Side-chain substitutions in a nanobody directed at TusB

The surface covered by this nanobody on its target, the sulfurtransferase complex subunit TusB from Alteromonadaceae, was a patchwork of helices, strands and connecting loops. It offered a mixture of charged, polar and nonpolar groups.

Target sequence: MIIFITTSKSNDVQQRYLRNAETLNIPVILRGNGVYQYSELQNGDFPLYVLADDAVCRGVNCDESDLISHIDVIRFTQQYGKWIVL

Starting nanobody sequence: EVQLVESGGGLVQAGGSLRLSCAASGFTFSNSNWTWYRQAPGKEREWVAAINKDGHILYADSVKGRFTISRDNSKNTVYLQMNSLKPEDTAVYYCNVYFRASRRGSNHYWGQGTQVTVSS

Predicted complex (target, then binder):
């Protein structure tokens, strides 16, 4: 499973999924307005990735090692099979 | 280079047991999180069991009480003990590792998989 975060502010549902991601190695992908959560989430103990176009578009600075392309998103969906958009 | 090699799969009758191993090399194990996934033909890949760097363990409901995940840091190996196997456990089993290196950011790797077949 993959977790897509699309909102600028965290909520209780997101926090429940993020606790599971820490234990289960569930990739967390920030896209859309979700990129604004990067500074809060970048030190979390789960795989964290940011869609580069969305970060650039919004002026959000991210570590280059955390940036991914749309092609990378497709690769993730093929590897994990399921996703949820939060 | 990071390598993950699964082994221990095979053919077993329902009610039997198998022990899967995931041997790893090319990184420091003390700061790594591990998950076993499985994928049956025509189905989505699903998580089965996980053990994180702090020793916290989770199981999928479908395997709870039957499967046990463990790690041996001295051998750089993660294990999945599978007991009371059912035909629905038939799948390719993959190990997956995540670790964050301060210089390289997020590091996420898959093994090639080992086939488990449970006959009725």
């Amino acid at each position: 499973m993959i977790i897509f975060i699309t909102t600028s502010k965290s909520n209780d549902v997101q926090q429940r999924y993020l606790r599971n991601a820490e234990t289960l190695n569930i990739p967390v992908i920030l896209r859309g307005n979700g990129v604004y959560q990067y500074s809060e989430l970048q030190n979390g103990d789960f795989p964290l990735y940011v869609l580069a176009d969305d970060a650039v578009c919004r002026g959000v600075n991210c570590d280059e090692s955390d940036l991914i392309s749309h092609i990378d998103v497709i690769r993730f969906t093929q590897q994990y099979g399921k996703w949820i958009v939060l | 280079e990071v390598q993950l090699v699964e082994s221990g799969g095979g053919l077993v009758q329902a009610g039997g047991s198998l022990r899967l191993s995931c041997a790893a090399s090319g990184f420091t194990f003390s700061n790594s999180n591990w998950t076993w996934y499985r994928q049956a033909p025509g189905k989505e890949r699903e998580w089965v069991a996980a053990i994180n760097k702090d020793g916290h363990i989770l199981y999928a409901d479908s395997v709870k009480g039957r499967f046990t995940i463990s790690r041996d840091n001295s051998k750089n190996t993660v294990y999945l003990q599978m007991n009371s196997l059912k035909p629905e456990d038939t799948a390719v089993y993959y190990c997956n590792v995540y670790f964050r290196a301060s210089r390289r950011g997020s590091n996420h790797y898959w093994g090639q998989g080992t086939q488990v077949t449970v006959s009725s």

All structures and outcomes here came from computed predictions, and no affinity was measured. Residues are numbered sequentially along each chain, without an antibody numbering scheme. Each candidate was made from, and compared with, the best design up to that point, called the baseline.

In the starting model, the binder's CDR1 hydrogen-bonded to target Asn25, CDR2 lay against target Thr23, Leu24 and Asp45, and CDR3 reached target Phe46, Pro47 and Asp66. The framework met target Leu24 and the stretch from Gln79 to Lys82.

The first candidate, Y98F in CDR3, was predicted to bind more tightly and became the baseline. Binder Tyr98 had rested on target Asn25, Phe46 and Pro47 and hydrogen-bonded to the Phe46 backbone. Phenylalanine gave up that bond but extended the packing to target Asp45, while binder Arg100 and Ser106 gained bonds to the backbone of target Phe46 and Leu48, respectively. Removing the hydroxyl may have let the rest of CDR3 settle against the target.

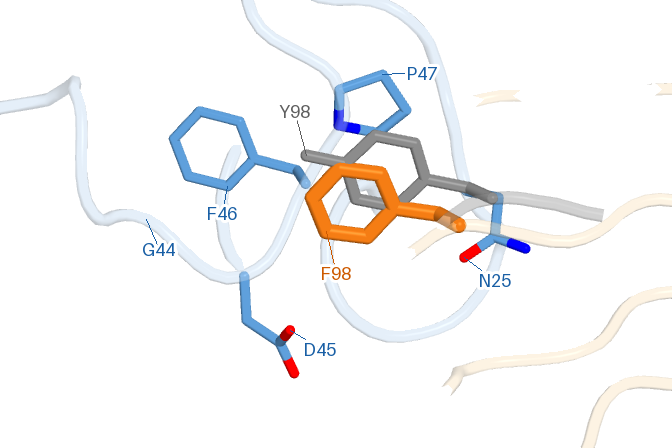
Y98F is shown near target Asn25 and Gly44 to Pro47, with the old side chain gray, the new one orange and target residues blue. These views use one predicted model apiece and draw its polar contacts as dashes; only those that persist from model to model count as bonds in the text.

With F98I/S106T, both in CDR3, predicted affinity was far lower. The model could not place this candidate reliably, so its contacts were unknown. The substitutions removed the ring at binder position 98 and added a methyl group to Ser106, which had lain against target Pro47. Either could have been responsible.

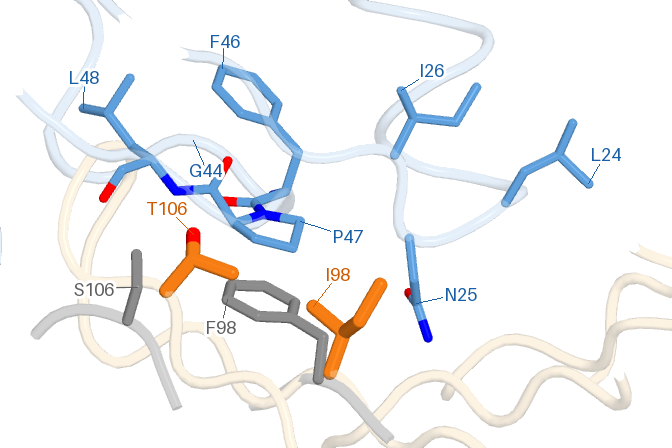
F98I/S106T is overlaid on the earlier pose, near target Asn25, Phe46, Pro47 and Leu48.

N52R, in CDR2, ranked far higher and was carried forward. Binder Asn52 had made no lasting contact with the target. Arginine formed a salt bridge with target Asp45, hydrogen-bonded to Asn25 and to the backbone of Glu22 and Asp45, and lay against Glu22 and Thr23. Its length and branched, positively charged tip probably allowed it to span these neighboring parts of the surface. Elsewhere, binder Arg104 gained a salt bridge with target Asp63.

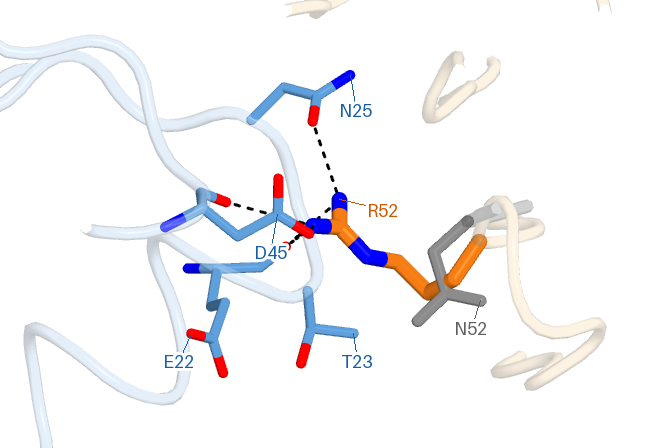
N52R is shown with target Glu22, Thr23, Asn25 and Asp45.

The CDR1 substitution N33T was predicted to bind much more weakly. Threonine kept the bond from the binder's backbone to target Asn25, but lost the hydrogen bond that Asn33 had made to target Asp45. Binder Arg52 also lost its salt bridge to that aspartate, suggesting that the asparagine amide helped organize a shared polar network.

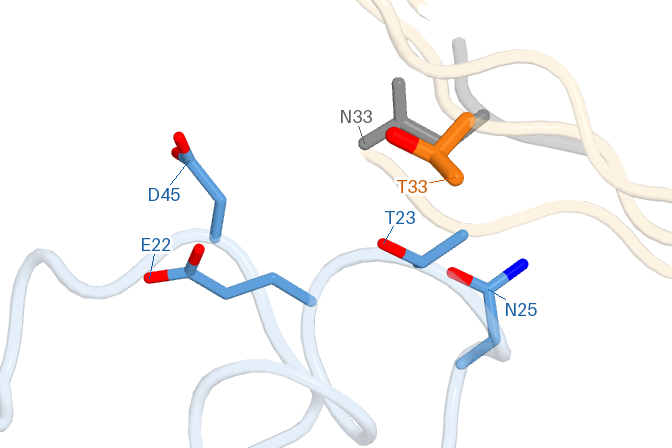
N33T appears beside target Glu22, Thr23, Asn25 and Asp45.

N96S, at the base of CDR3, underperformed badly in silico. Binder Asn96 had hydrogen-bonded to target Asn25, whereas serine only grazed it. Both side chains are polar, but serine was probably too short to maintain the bond.

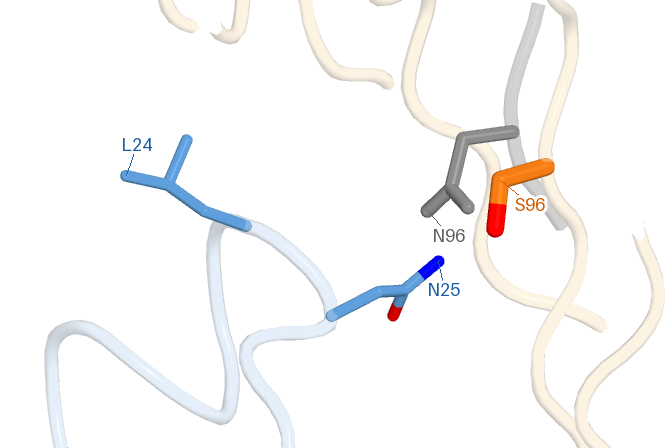
N96S is shown with target Leu24 and Asn25.

R52E ranked lower than the baseline. Glutamate touched and hydrogen-bonded to target Thr23, but lost arginine's bonds to target Glu22, Asn25 and Asp45. It also placed a negative charge near Asp45, which probably turned attraction into repulsion.

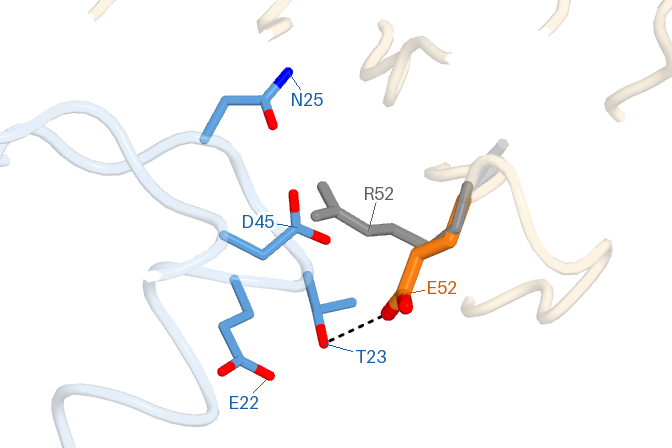
R52E is drawn among target Glu22, Thr23, Asn25 and Asp45.

Predicted affinity fell sharply with S106L. Binder Ser106 had fitted against target Pro47 and Tyr49 and hydrogen-bonded to the Leu48 backbone. Leucine retained only the Tyr49 contact, and binder Arg100 lost its bond to target Phe46. A larger, nonpolar side chain apparently suited this close approach to the target's backbone poorly.

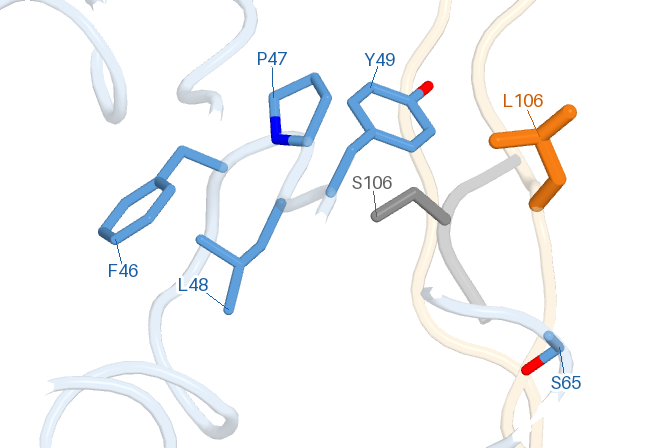
S106L is shown near target Pro47, Leu48 and Tyr49.

The candidate carrying V97T, in CDR3, was predicted to bind more weakly. Valine and threonine have similar shapes, and both only brushed target Asn25. Binder His108 lost a hydrogen bond to target Tyr80, but the contacts at position 97 itself did not explain the result.

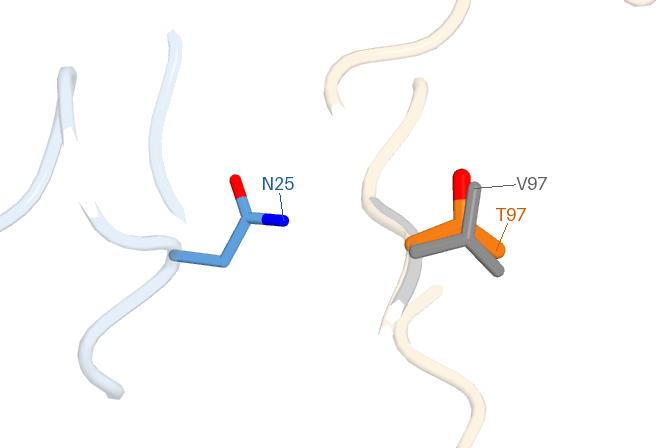
V97T is shown beside target Asn25.

R100S ranked far lower. Binder Arg100 had reached from CDR3 to hydrogen-bond with the backbone of target Gly44 and Phe46, while serine made only glancing contact with target Asp45. The salt bridge between binder Arg104 and target Asp63 disappeared too. Arginine probably served here as a long hydrogen-bond donor to backbone carbonyls, a role it can fill without an acidic partner.

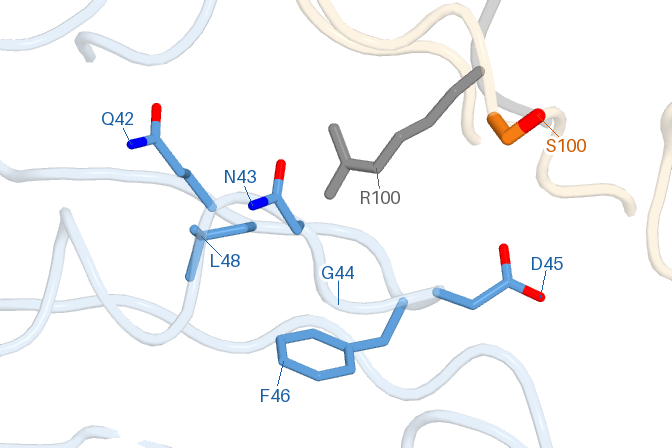
R100S appears alongside target Gln42 to Phe46 and Leu48.

S106F was predicted to bind far more weakly. Phenylalanine held no consistent contact with the target, forfeiting serine's packing on target Pro47 and Tyr49 and its bond to Leu48. Together with the leucine result, this suggested that added hydrophobic bulk could not replace a small polar group here.

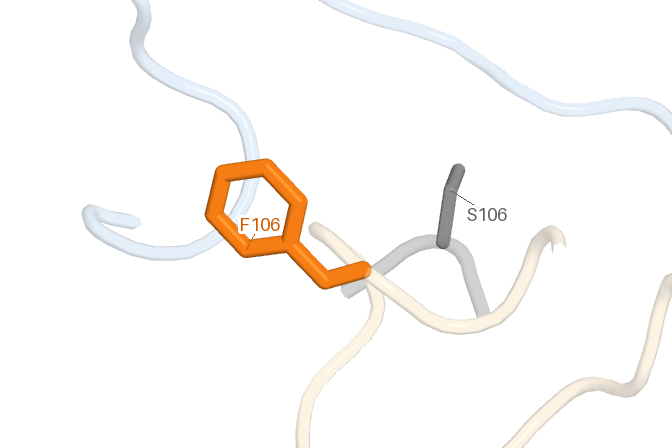
S106F is shown with the old binder overlaid on the new pose and no target residue near enough to draw.

L58Q, in CDR2, left predicted affinity essentially unchanged, and leucine was retained. Both side chains rested on target Thr23. Binder Glu44 lost its salt bridge to target Lys82, and binder His108 its bond to target Tyr80, without a clear net cost. Position 58 therefore seemed not to require a strictly nonpolar residue.

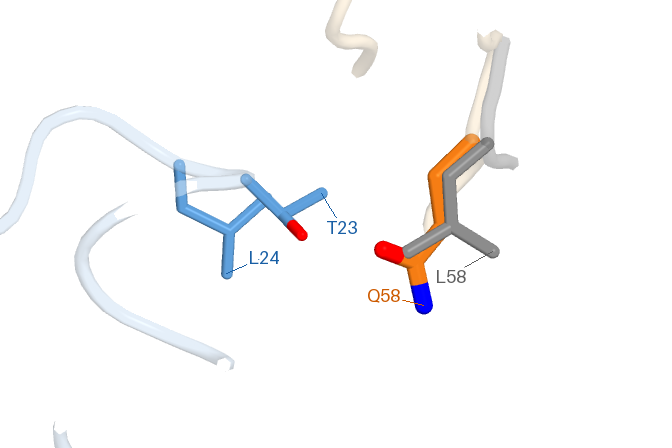
L58Q is shown with target Thr23 and Leu24.

The pair N33S/V97P underperformed by a wide margin in silico, and no dependable binding arrangement emerged. Serine removed the binder amide that had bonded to target Asp45, while proline removed a backbone hydrogen-bond donor and may have distorted the base of CDR3. Their effects could not be separated.

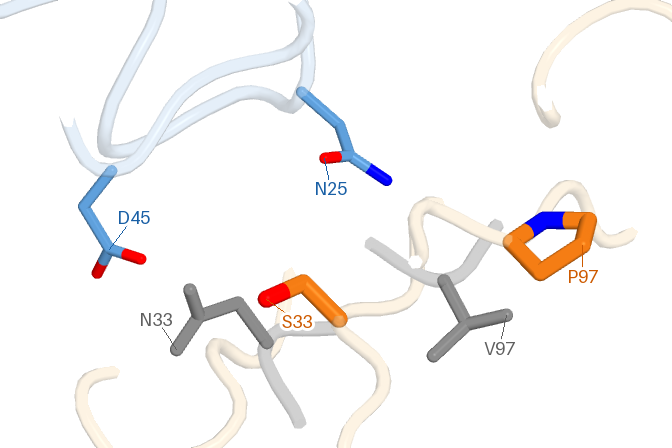
N33S/V97P is shown with target Asn25 and Asp45.

For R52K, predicted affinity was lower. Lysine preserved the salt bridge with target Asp45 but none of arginine's other contacts with target Glu22, Thr23 and Asn25. Positive charge thus appeared to supply only part of the benefit, with the rest probably coming from the broad guanidinium group, which can donate hydrogen bonds in several directions.

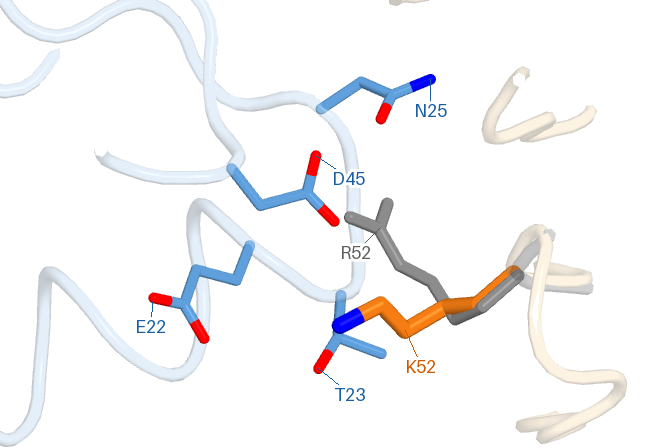
R52K is drawn with target Glu22, Thr23, Asn25 and Asp45.

F98W ranked well below the baseline, a large drop. Tryptophan covered the same target residues as phenylalanine: Asn25, Asp45, Phe46 and Pro47. However, binder Arg100 lost its bonds to the backbone of target Gly44 and Phe46 and paired with target Asp66, as it had in the starting design with tyrosine at position 98. Both larger aromatics may have kept this arginine from its preferred site.

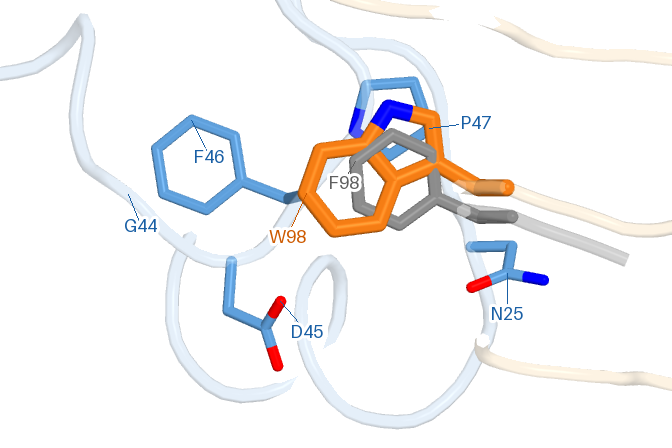
F98W is shown against target Asn25 and Gly44 to Pro47.

L58Y/G105S outperformed the baseline in silico, and both substitutions were kept. Binder Tyr58 lay on target Thr23, as leucine had. In CDR3, Gly105 had bonded through its backbone to target Ser65, whereas Ser105 only skimmed target Ser65 and Asp66. Binder Arg104 also lost its salt bridge to target Asp63. These contacts did not account for the gain, and neither substitution could be credited alone.

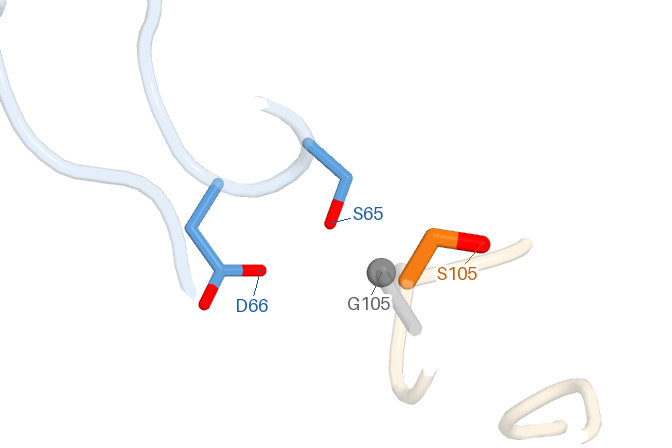
G105S is shown near target Ser65 and Asp66.

S105N was predicted to bind more tightly and became the baseline. In place of serine's marginal contacts, binder Asn105 restored the backbone bond to target Ser65 and both packed against and hydrogen-bonded to target Asp66. The longer amide side chain probably gave it the reach to engage that acidic residue.

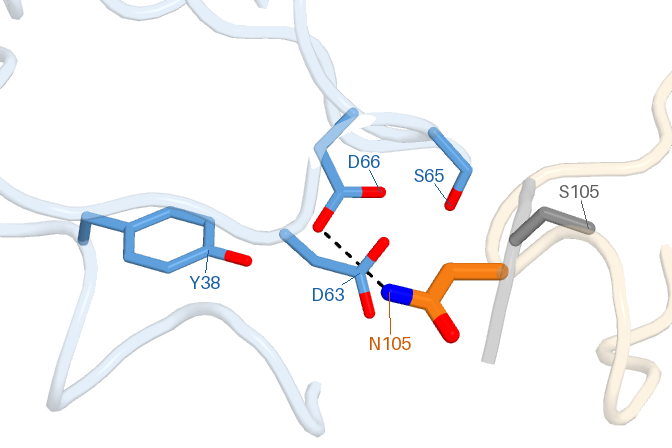
S105N appears with target Tyr38, Asp63, Ser65 and Asp66.

With R52Q/R100Y, predicted affinity was much lower. Binder Gln52 kept only a bond to the backbone of target Glu22, losing the links to target Thr23, Asn25 and Asp45. Binder Tyr100 bonded to the backbone of target Gly44 but no longer to Gln42 or Phe46. The outcome agreed with earlier replacements of either arginine, although the cost could not be divided between them.

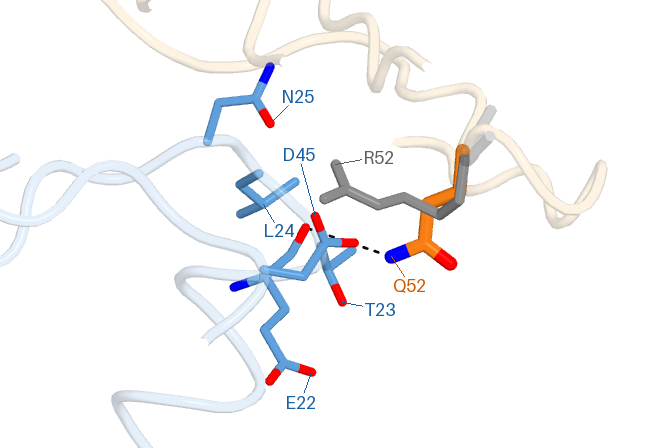
R52Q is shown with target Glu22 to Asn25 and Asp45.

The best design overall carried N52R/L58Y/Y98F/G105N. It ranked far higher than the starting nanobody, and its interface was predicted with confidence.

Final nanobody sequence: EVQLVESGGGLVQAGGSLRLSCAASGFTFSNSNWTWYRQAPGKEREWVAAIRKDGHIYYADSVKGRFTISRDNSKNTVYLQMNSLKPEDTAVYYCNVFFRASRRNSNHYWGQGTQVTVSS

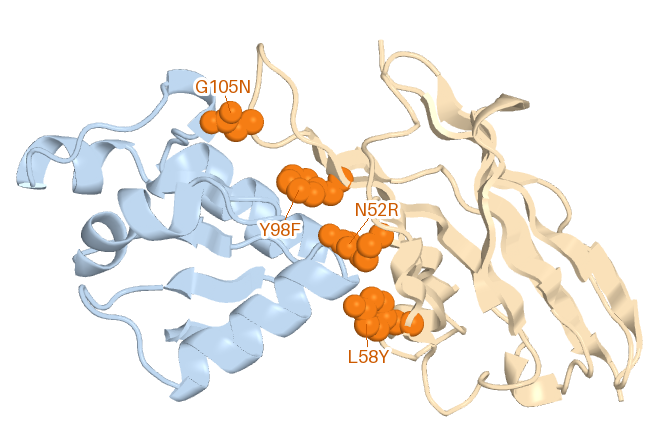
The whole final complex is shown with the target pale blue, the binder pale orange and side chains that differ from the start as orange spheres.

Overall, the predictions favored a binder that surrounded target Asn25 and the Gly44 to Pro47 loop with well-fitted hydrogen-bonding groups. On the binder, this meant arginine at 52 to span target Glu22, Asn25 and Asp45, asparagine at 33 and 96 to reach Asp45 and Asn25, respectively, and arginine at 100 to engage the loop's backbone. Phenylalanine was the preferred ring at 98, small polar serine suited 106, and asparagine at 105 added contact with target Asp66. Position 58 appeared tolerant. Binder Trp47 on target Leu24, and binder His108 and Trp110 on target Tyr80, completed the interface but were never varied. The predictions disfavored negative charge near target Asp45, shorter side chains at binder positions 33, 96 and 100, threonine in place of valine at 97, and extra bulk at 98 or 106.